The target was a core-binding (CB) domain-containing protein from Chloroflexota, possibly one domain of a longer chain, and the binder was a nanobody (VHH). All structures and binding effects described here were computed, none measured. Both chains are numbered sequentially from their first residue.

Target sequence: MTTSEDDAIYEARALLGEYEQFLSGKAQGTMDAYLRTVRHLIGWVAQRIGNERQFQPAQLTQVTVELYLVHLEQEGLSLNHRARVKSTISNFANFLIEEKGLLQRNPTRGINLPPVPQIASGELSEDSCGSTGGMAPCWL
Starting binder sequence: QVQLVESGGALVQPGGSLRLSCAASGFTVFFYDMRWYRQAPGKEREWVAGMDSSNDRTSYEDSVKGRFTISRDDARNTVYLQMNSLKPEDTAVYYCNVGLYKDYWGQGTQVTVSS

This is the structural model for those sequences.
Amino acid sequence: MTTSEDDAIYEARALLGEYEQFLSGKAQGTMDAYLRTVRHLIGWVAQRIGNERQFQPAQLTQVTVELYLVHLEQEGLSLNHRARVKSTISNFANFLIEEKGLLQRNPTRGINLPPVPQIASGELSEDSCGSTGGMAPCWL
Amino acid sequence: QVQLVESGGALVQPGGSLRLSCAASGFTVFFYDMRWYRQAPGKEREWVAGMDSSNDRTSYEDSVKGRFTISRDDARNTVYLQMNSLKPEDTAVYYCNVGLYKDYWGQGTQVTVSS
């Protein structure tokens, strides 16, 4: 009855629940943003060719994170947003290393993004509504 | 390739019910924000319901709250909108939307509530 995709979802749900506990003490908006980013990362990694729709923490290599950040750039995400994503991935990697023992090195340490321009940063707030006109919950 | 395919739209009498389906491919719905929008003739597309990927919390536009329910079947990679107590004002094309790094849309399914 259970498929490998069902097993991967159960494992991802459990891991995300533990990561949420690790984030306790942060503001709710920050926790939501971190969880959303990590959930998207896990989904993207699981769907790469050869991963059989499974996420394993050991797959978070420097190369994998670099490819993910390139993917985000190709999808049009700003440099500031990609920098925040890299920081979130670093936080998640530390959770995997320190709390779970499921990863041995932080994969973000060798990754350099272009310098962030000095411009107003308020436009990168917790809400980013593309096509909705403002009545709906936003994400990003 | 990200694709969303809505189905289940129909002509129904006021007070009736419908369940819309959004079959997704190219991504796993569990990991992403999933939403329903609708567009009545001559009006702008408006948000109806959403399911937040961070905590699976659901939310609804005020006029549908209590009547519509968004849900997800992870095994089928499908999102549903259960619509109860339908009103003529609910007549619209309904669109499924995935909250990736930008919005992706299905082609829509027509719901018509008329006596």

The site was mostly helical. Target residues R13, R36 and R39 gave it strong positive charge, D32 added a negative spot, and I9, A12, L16 and I42 offered greasy surface between them. Y68, L72 and E75 lay on further helical surface, and a flexible glycine-containing loop ran through G133 and G134 to P137. In the starting model, binder F30 and F31 (CDR1) covered the greasy helical surface. Acidic binder residues faced the arginines: D33 and D52 paired with target R36, D56 with R39, and framework D74 with R13. Y101 (CDR3) rested against target H71 and E75. This starting design was the first reference.

The first mutant combined T28→S in CDR1 with N55→D in CDR2. The pair was predicted to be unfavorable for binding. In the reference, T28 lay against target I9, while N55 sat at the edge of D32 and R39. Neither new side chain was placed reliably. Serine lacks threonine's methyl group, and an aspartate near target D32 risks repulsion, so either change may have contributed. The reference stayed.

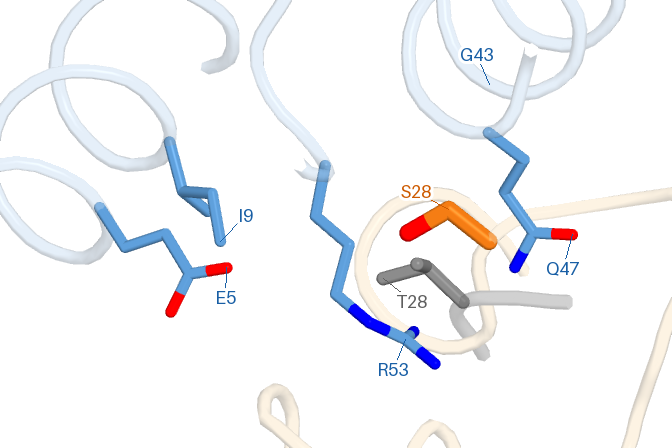
Close-up of T28→S, with the old side chain gray, the new one orange and target residues including I9 and Q47 blue. In every panel, a dashed line is a polar contact in that particular model; the text counts only contacts that most of the models share.

The next mutant carried L100→I and D103→E, both in CDR3. Following these changes, the binder was predicted to bind the target more strongly. L100 had only grazed target W139, and I100 held no lasting contact. D103 had touched nothing steadily, whereas E103 lay against W139. The longer acidic side chain probably had the reach to get there, though the pair was not separated. This mutant became the reference.

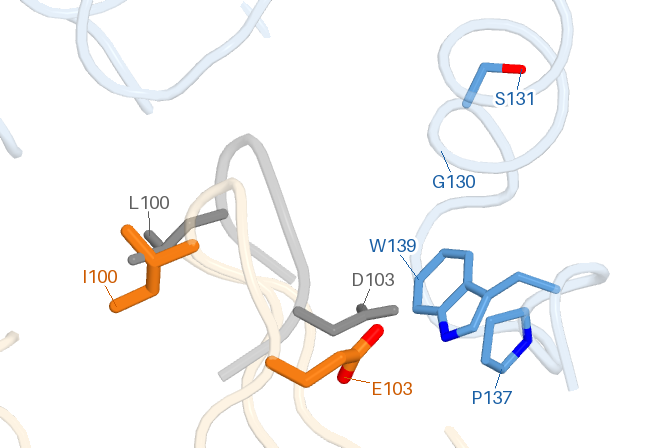
Close-up of L100→I and D103→E near target P137 and W139.

T28→S was then tried with S53→A in CDR2. With both swapped in, the binder ended up a much weaker binder by prediction. T28 had again rested on target I9. S53 had touched R39 and hydrogen-bonded to it through its backbone. Neither replacement was modelled with certainty. Alanine can still offer a backbone, so the contacts alone do not explain the size of the loss. The reference was kept.

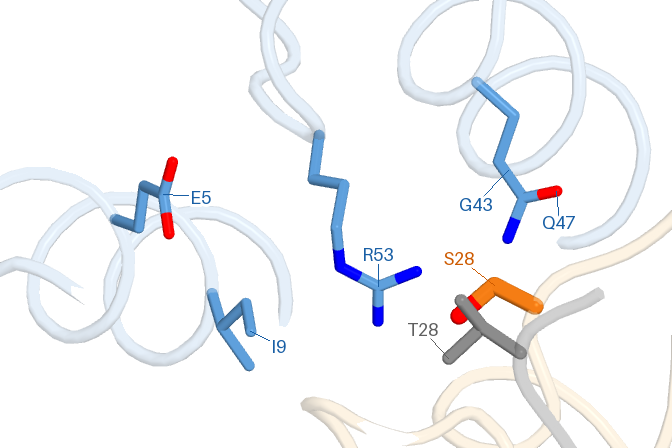
Close-up of T28→S in the mutant that also carried S53→A, with target I9 and Q47 among the residues drawn.

The following mutant paired R35→Y in CDR1 with D56→N in CDR2. Together they were predicted to be unfavorable for binding. The R35 side chain had hydrogen-bonded to the backbone of target G133; Y35 lay against P137 instead, where binder W47 joined it. Position 56 had no steady contact before or after. F30 also lost its backbone hydrogen bond to target R39. The new greasy contact probably did not repay the lost polar ones. The reference did not change.

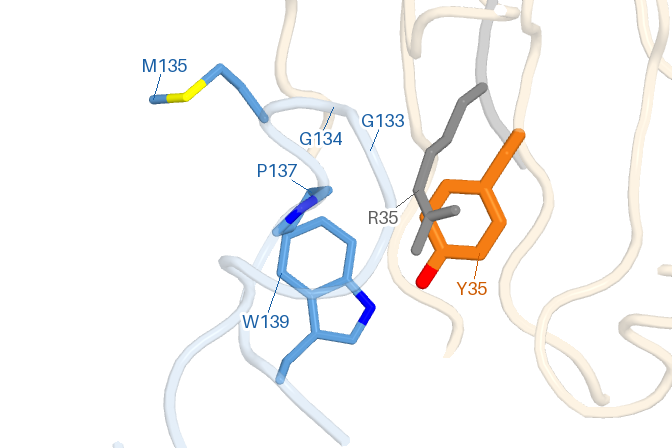
Close-up of R35→Y beside target G133, M135 and P137.

D52→T in CDR2 and I100→K in CDR3 came next. Following these changes, the binder was predicted to bind the target more weakly. D52 had formed a salt bridge with target R36; T52 merely touched R39 and W139. K100 put a positive charge close to R36. The binder shifted, and Y32 left target H40, although D33 gained a salt bridge with R39. Losing a negative charge and adding a positive one plausibly suited this arginine-rich surface poorly. The reference stood.

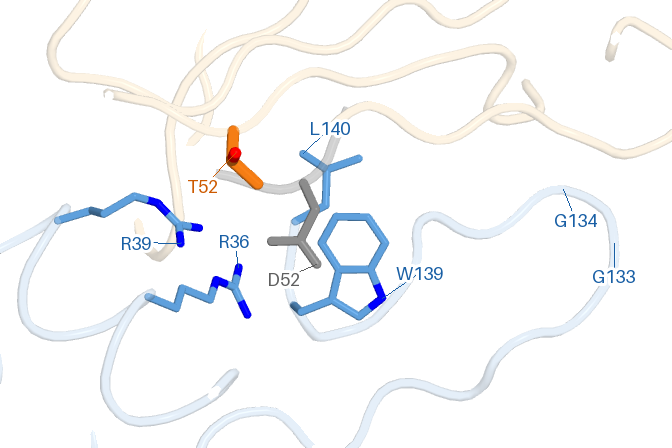
Close-up of D52→T near target R36, R39 and W139.

Another mutant joined Y32→I in CDR1 to N55→H in CDR2. With these swapped in, the binder was predicted to end up much weaker. Y32 had stacked its bulk against target H40, while N55 had no steady partner. Neither new side chain settled in the model. Isoleucine has no aromatic ring to offer the histidine, a likely part of the loss, but the share due to N55→H is unknown. The reference remained in place.

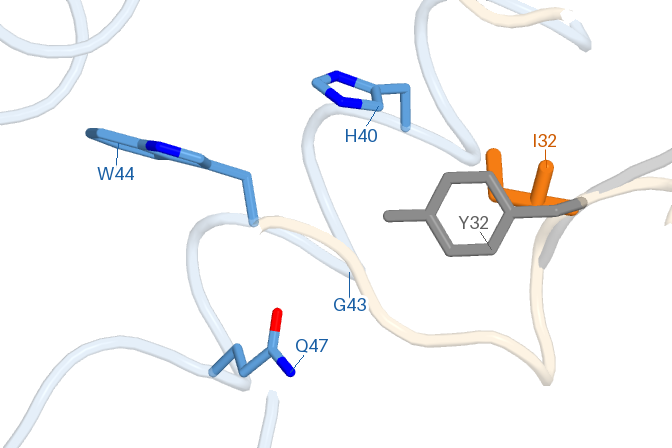
Close-up of Y32→I near target H40 and W44.

Two CDR1 phenylalanines were changed next, F27→H and F31→I. The combination was predicted to be unfavorable for binding. F27 had only brushed target Q47. F31 was more deeply engaged, covering A12, R39, I42 and G43, with a backbone hydrogen bond to H40. Both replacements were placed without confidence. Isoleucine is greasy but lacks the flat ring, which may have cost contact at position 31. The reference was unchanged.

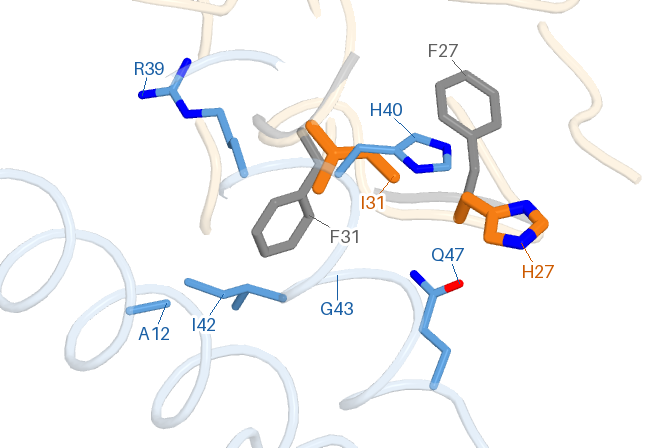
Close-up of F27→H and F31→I around target A12, I42 and Q47.

D52→G in CDR2 was combined with Y101→D in CDR3. Following these changes, the binder was predicted to bind the target much more weakly. D52 had held the salt bridge with target R36. Y101 had hydrogen-bonded to Y68 and lain across L72, E75 and L77. Glycine has no charge to offer R36, and aspartate replaces a large ring with a small acid near E75. Both losses plausibly mattered. The reference was not replaced.

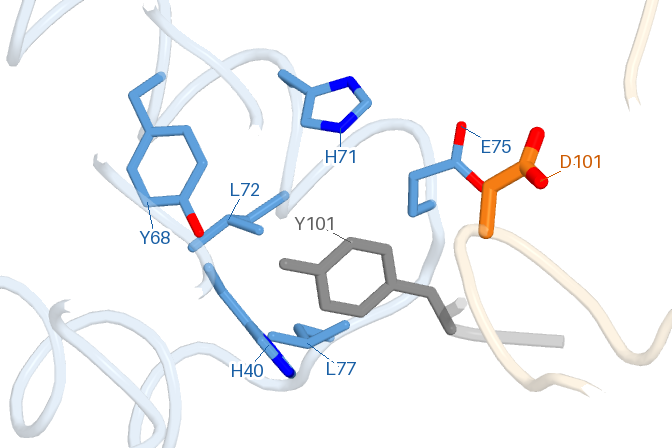
Close-up of Y101→D, laid onto the earlier design's pose, near target Y68, L72 and E75.

The next mutant held F27→Y in CDR1 and S53→E in CDR2. With both in place, the binder was predicted to end up a weaker binder. Y27 brushed target Q47 just as F27 had. E53 still touched R39, but the backbone hydrogen bond that S53 had made to it was gone, and the binder shifted. A negative charge beside an arginine might look helpful; the bulkier side chain perhaps disturbed the fit. The reference held.

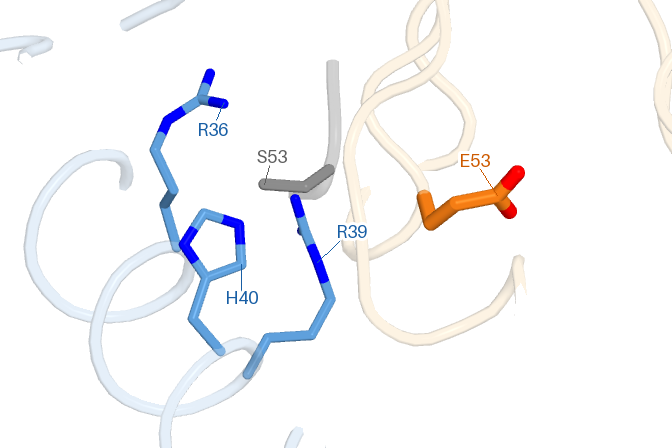
Close-up of S53→E near target R36, R39 and H40.

N55→F in CDR2 was tested with Y101→F in CDR3. The pair was predicted to be unfavorable for binding. N55 had no steady contact to lose. Y101 had combined a hydrogen bond to target Y68 with contacts to L72, E75 and L77. F101 keeps the ring but lacks the hydroxyl, so that bond was probably lost, although neither new side chain was positioned reliably. The reference stayed as it was.

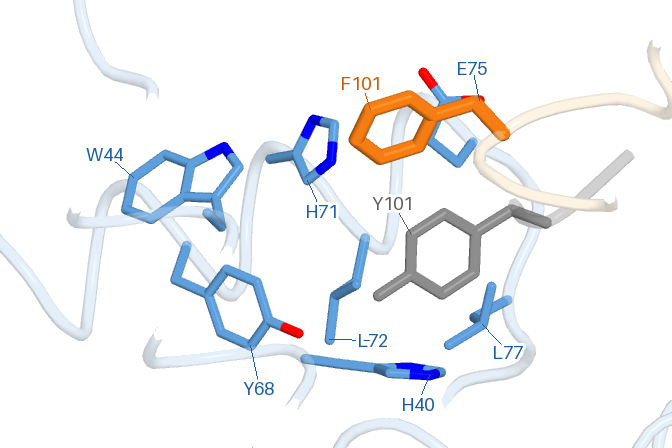
Close-up of Y101→F, laid onto the earlier design's pose, near target Y68, L72 and L77.

F31→L in CDR1 and D52→N in CDR2 followed. After these changes, the binder was predicted to bind the target much more weakly. F31 had covered target A12, I42 and G43, and D52 had paired with R36. Leucine lacks the aromatic ring, and asparagine is close to aspartate in size but carries no charge. The model did not fix either residue, and the two effects could not be separated. The reference was retained.

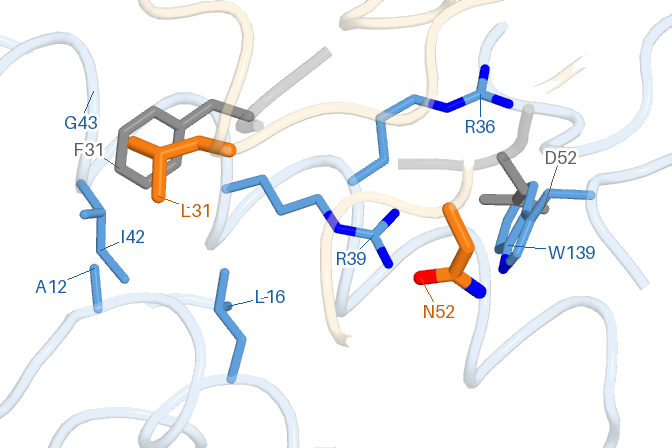
Close-up of F31→L and D52→N around target A12, R36 and I42.

Both neighboring phenylalanines in CDR1 were then changed, F30→L and F31→L. Swapped in together, they were predicted to make a much weaker binder. F30 had touched target I9, R13, L16 and R39, with a backbone hydrogen bond to R39; F31 had covered the adjoining A12 and I42. Neither leucine was placed with certainty. Leucine is greasy too, so the loss probably reflected the missing rings rather than polarity. The reference persisted.

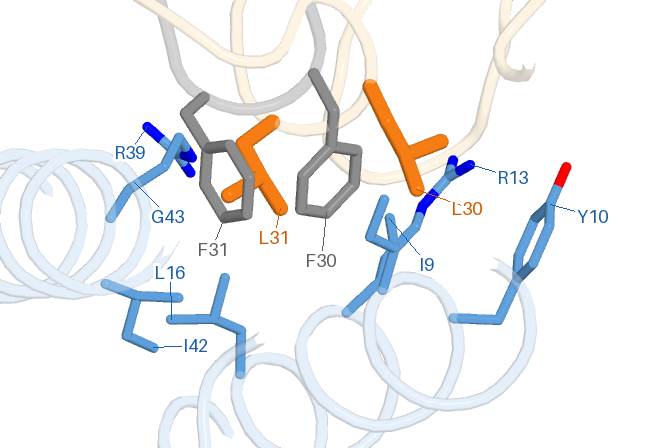
Close-up of F30→L and F31→L around target I9, L16 and I42.

F31→W in CDR1 was joined by S53→D in CDR2. The combination was predicted to be strongly unfavorable for binding. F31 had fitted against target A12, R39, I42 and G43, and S53 had bonded to R39 through its backbone. Tryptophan stays aromatic but is larger, and may have been too bulky for this surface. The model settled neither side chain, so the cause remains open. The reference carried on.

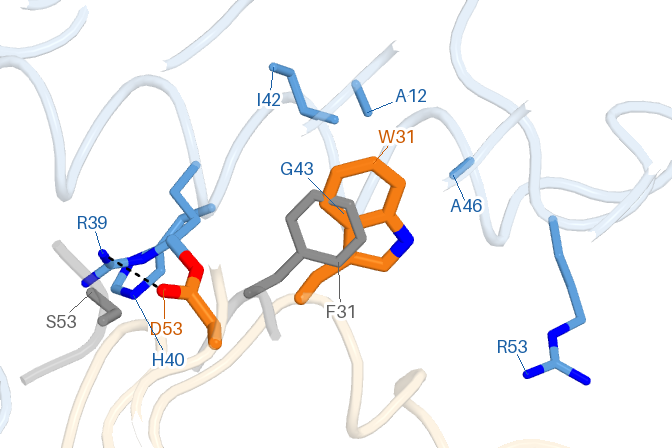
Close-up of F31→W and S53→D near target A12, R39 and I42.

N55→D in CDR2 was paired with Y101→S in CDR3. Following these changes, the binder was predicted to bind the target much more weakly. N55 had no steady partner, whereas Y101 had bonded to target Y68 and covered L72, E75 and L77. Serine retains a hydroxyl but loses the ring, and it is probably too small to fill the same space. Neither replacement was modelled reliably. The reference was left alone.

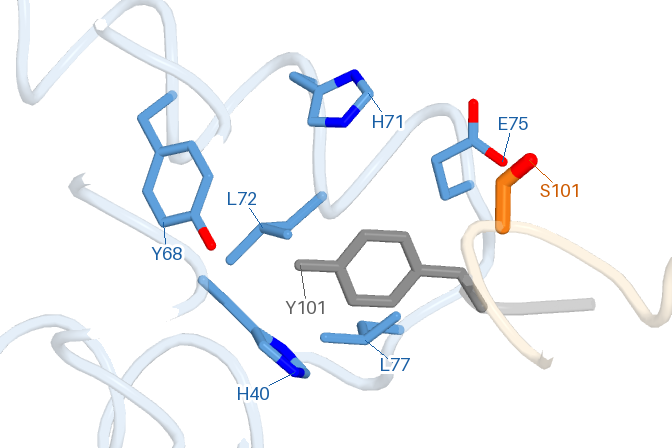
Close-up of Y101→S, laid onto the earlier design's pose, near target Y68, L72 and E75.

The next mutant altered two acidic positions, D33→E in CDR1 and D52→Q in CDR2. With both swapped in, the binder was predicted to end up much weaker. D33 had lightly touched target R36, G133 and G134, and D52 had formed the salt bridge with R36. Glutamine cannot replace that charge, a likely cost. Glutamate keeps the charge but is longer, and its effect could not be isolated. The reference was kept.

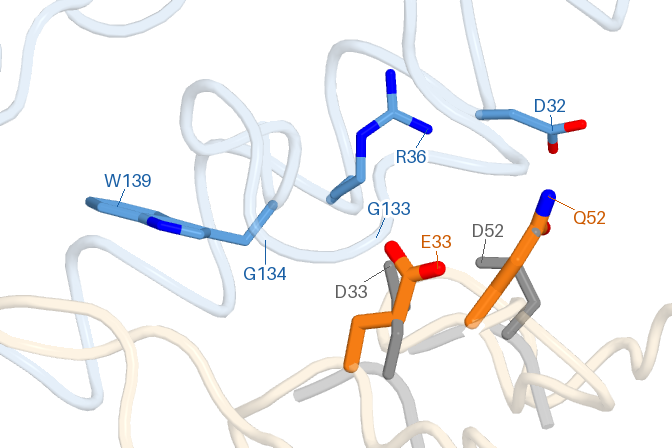
Close-up of D33→E and D52→Q near target R36, G133 and G134.

M34→V in CDR1 and S54→A in CDR2 were tried together. The pair was predicted to be strongly favorable for binding. M34 had no steady contact, and V34 only grazed target M135. S54 had skimmed D32 and R39, while A54 sat firmly against D32 and R36. I100 gained contact with R36 and H40, and Y101 reached H40 but left E75. The smaller alanine may have allowed a closer approach, though M34→V could have contributed. This mutant became the reference.

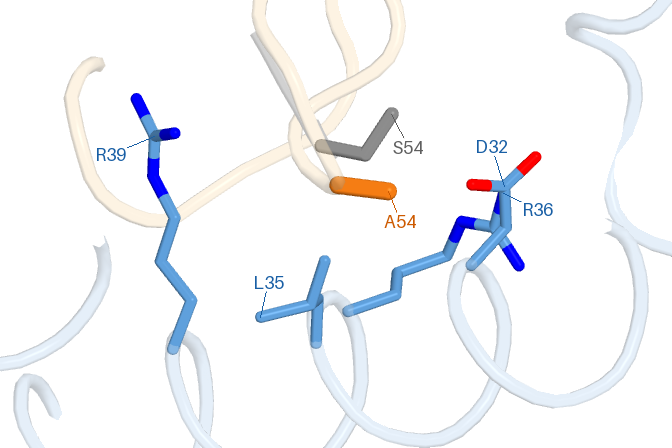
Close-up of S54→A near target D32, R36 and R39.

The next mutant reversed the earlier CDR3 changes, I100→L and E103→D. Following them, the binder was predicted to bind the target about as strongly as before. L100 kept the contacts with target R36 and H40 that I100 had made. D103 lost E103's contact with P137, and D33 lost its salt bridge with R36. Leucine and isoleucine are equally greasy and similar in size, which fits the small effect at position 100; the lost contacts apparently cost little. The reference was not replaced.

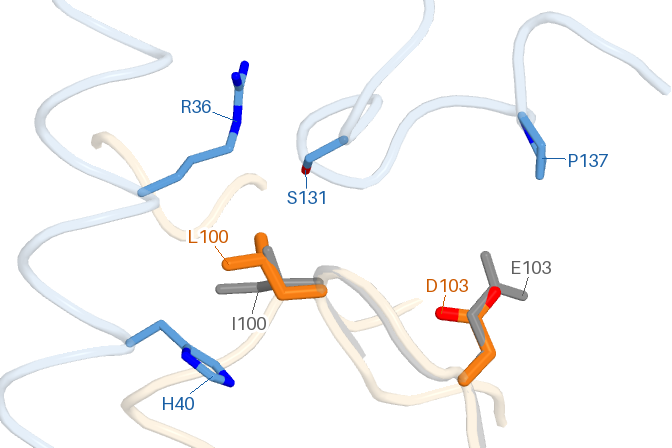
Close-up of I100→L and E103→D near target R36, H40 and P137.

The best predicted design overall was therefore the M34→V, S54→A mutant, which also carried L100→I and D103→E. It was predicted to bind far more strongly than the starting design.

Final binder sequence: QVQLVESGGALVQPGGSLRLSCAASGFTVFFYDVRWYRQAPGKEREWVAGMDSANDRTSYEDSVKGRFTISRDDARNTVYLQMNSLKPEDTAVYYCNVGIYKEYWGQGTQVTVSS

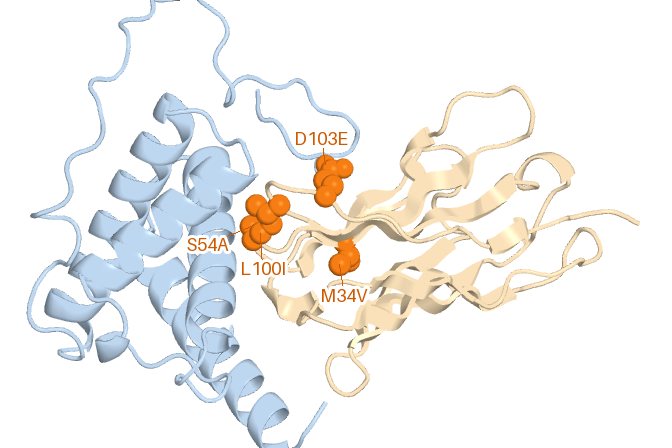
The whole final complex, with the target pale blue, the binder pale orange and the side chains that differ from the start as orange spheres.

For this target, the predictions favored phenylalanine at binder positions 30 and 31, over the greasy surface from I9 to I42. Leucine, isoleucine and tryptophan at 31 all appeared in weaker predicted mutants, and leucine at 30 was tried only alongside leucine at 31. They favored tyrosine at 32, against H40, and at 101, where both ring and hydroxyl seemed useful.

Aspartate was favored at 52, facing R36: threonine, glycine, asparagine and glutamine all accompanied predicted losses. Aspartate at 33 and arginine at 35, which reached the backbone of the G133–P137 loop, were also best kept. At 53, serine outlasted alanine, glutamate and aspartate, so neither removing its hydroxyl nor adding charge looked promising. At 54, small alanine was favored, with the credit shared with valine at 34. Position 100 accepted isoleucine or leucine, but lysine near R36 looked unwise.

These lessons carry doubt, because every mutant held two changes. That applies especially to T28→S and to the replacements at 27, 55 and 56, whose partners may have caused the losses. Overall, the predictions favored aromatic rings on the greasy helical surface, negative charge facing the arginines, and a small side chain beside D32. They advised against removing acids that face R36, adding positive charge there, or trimming the CDR1 and CDR3 aromatics.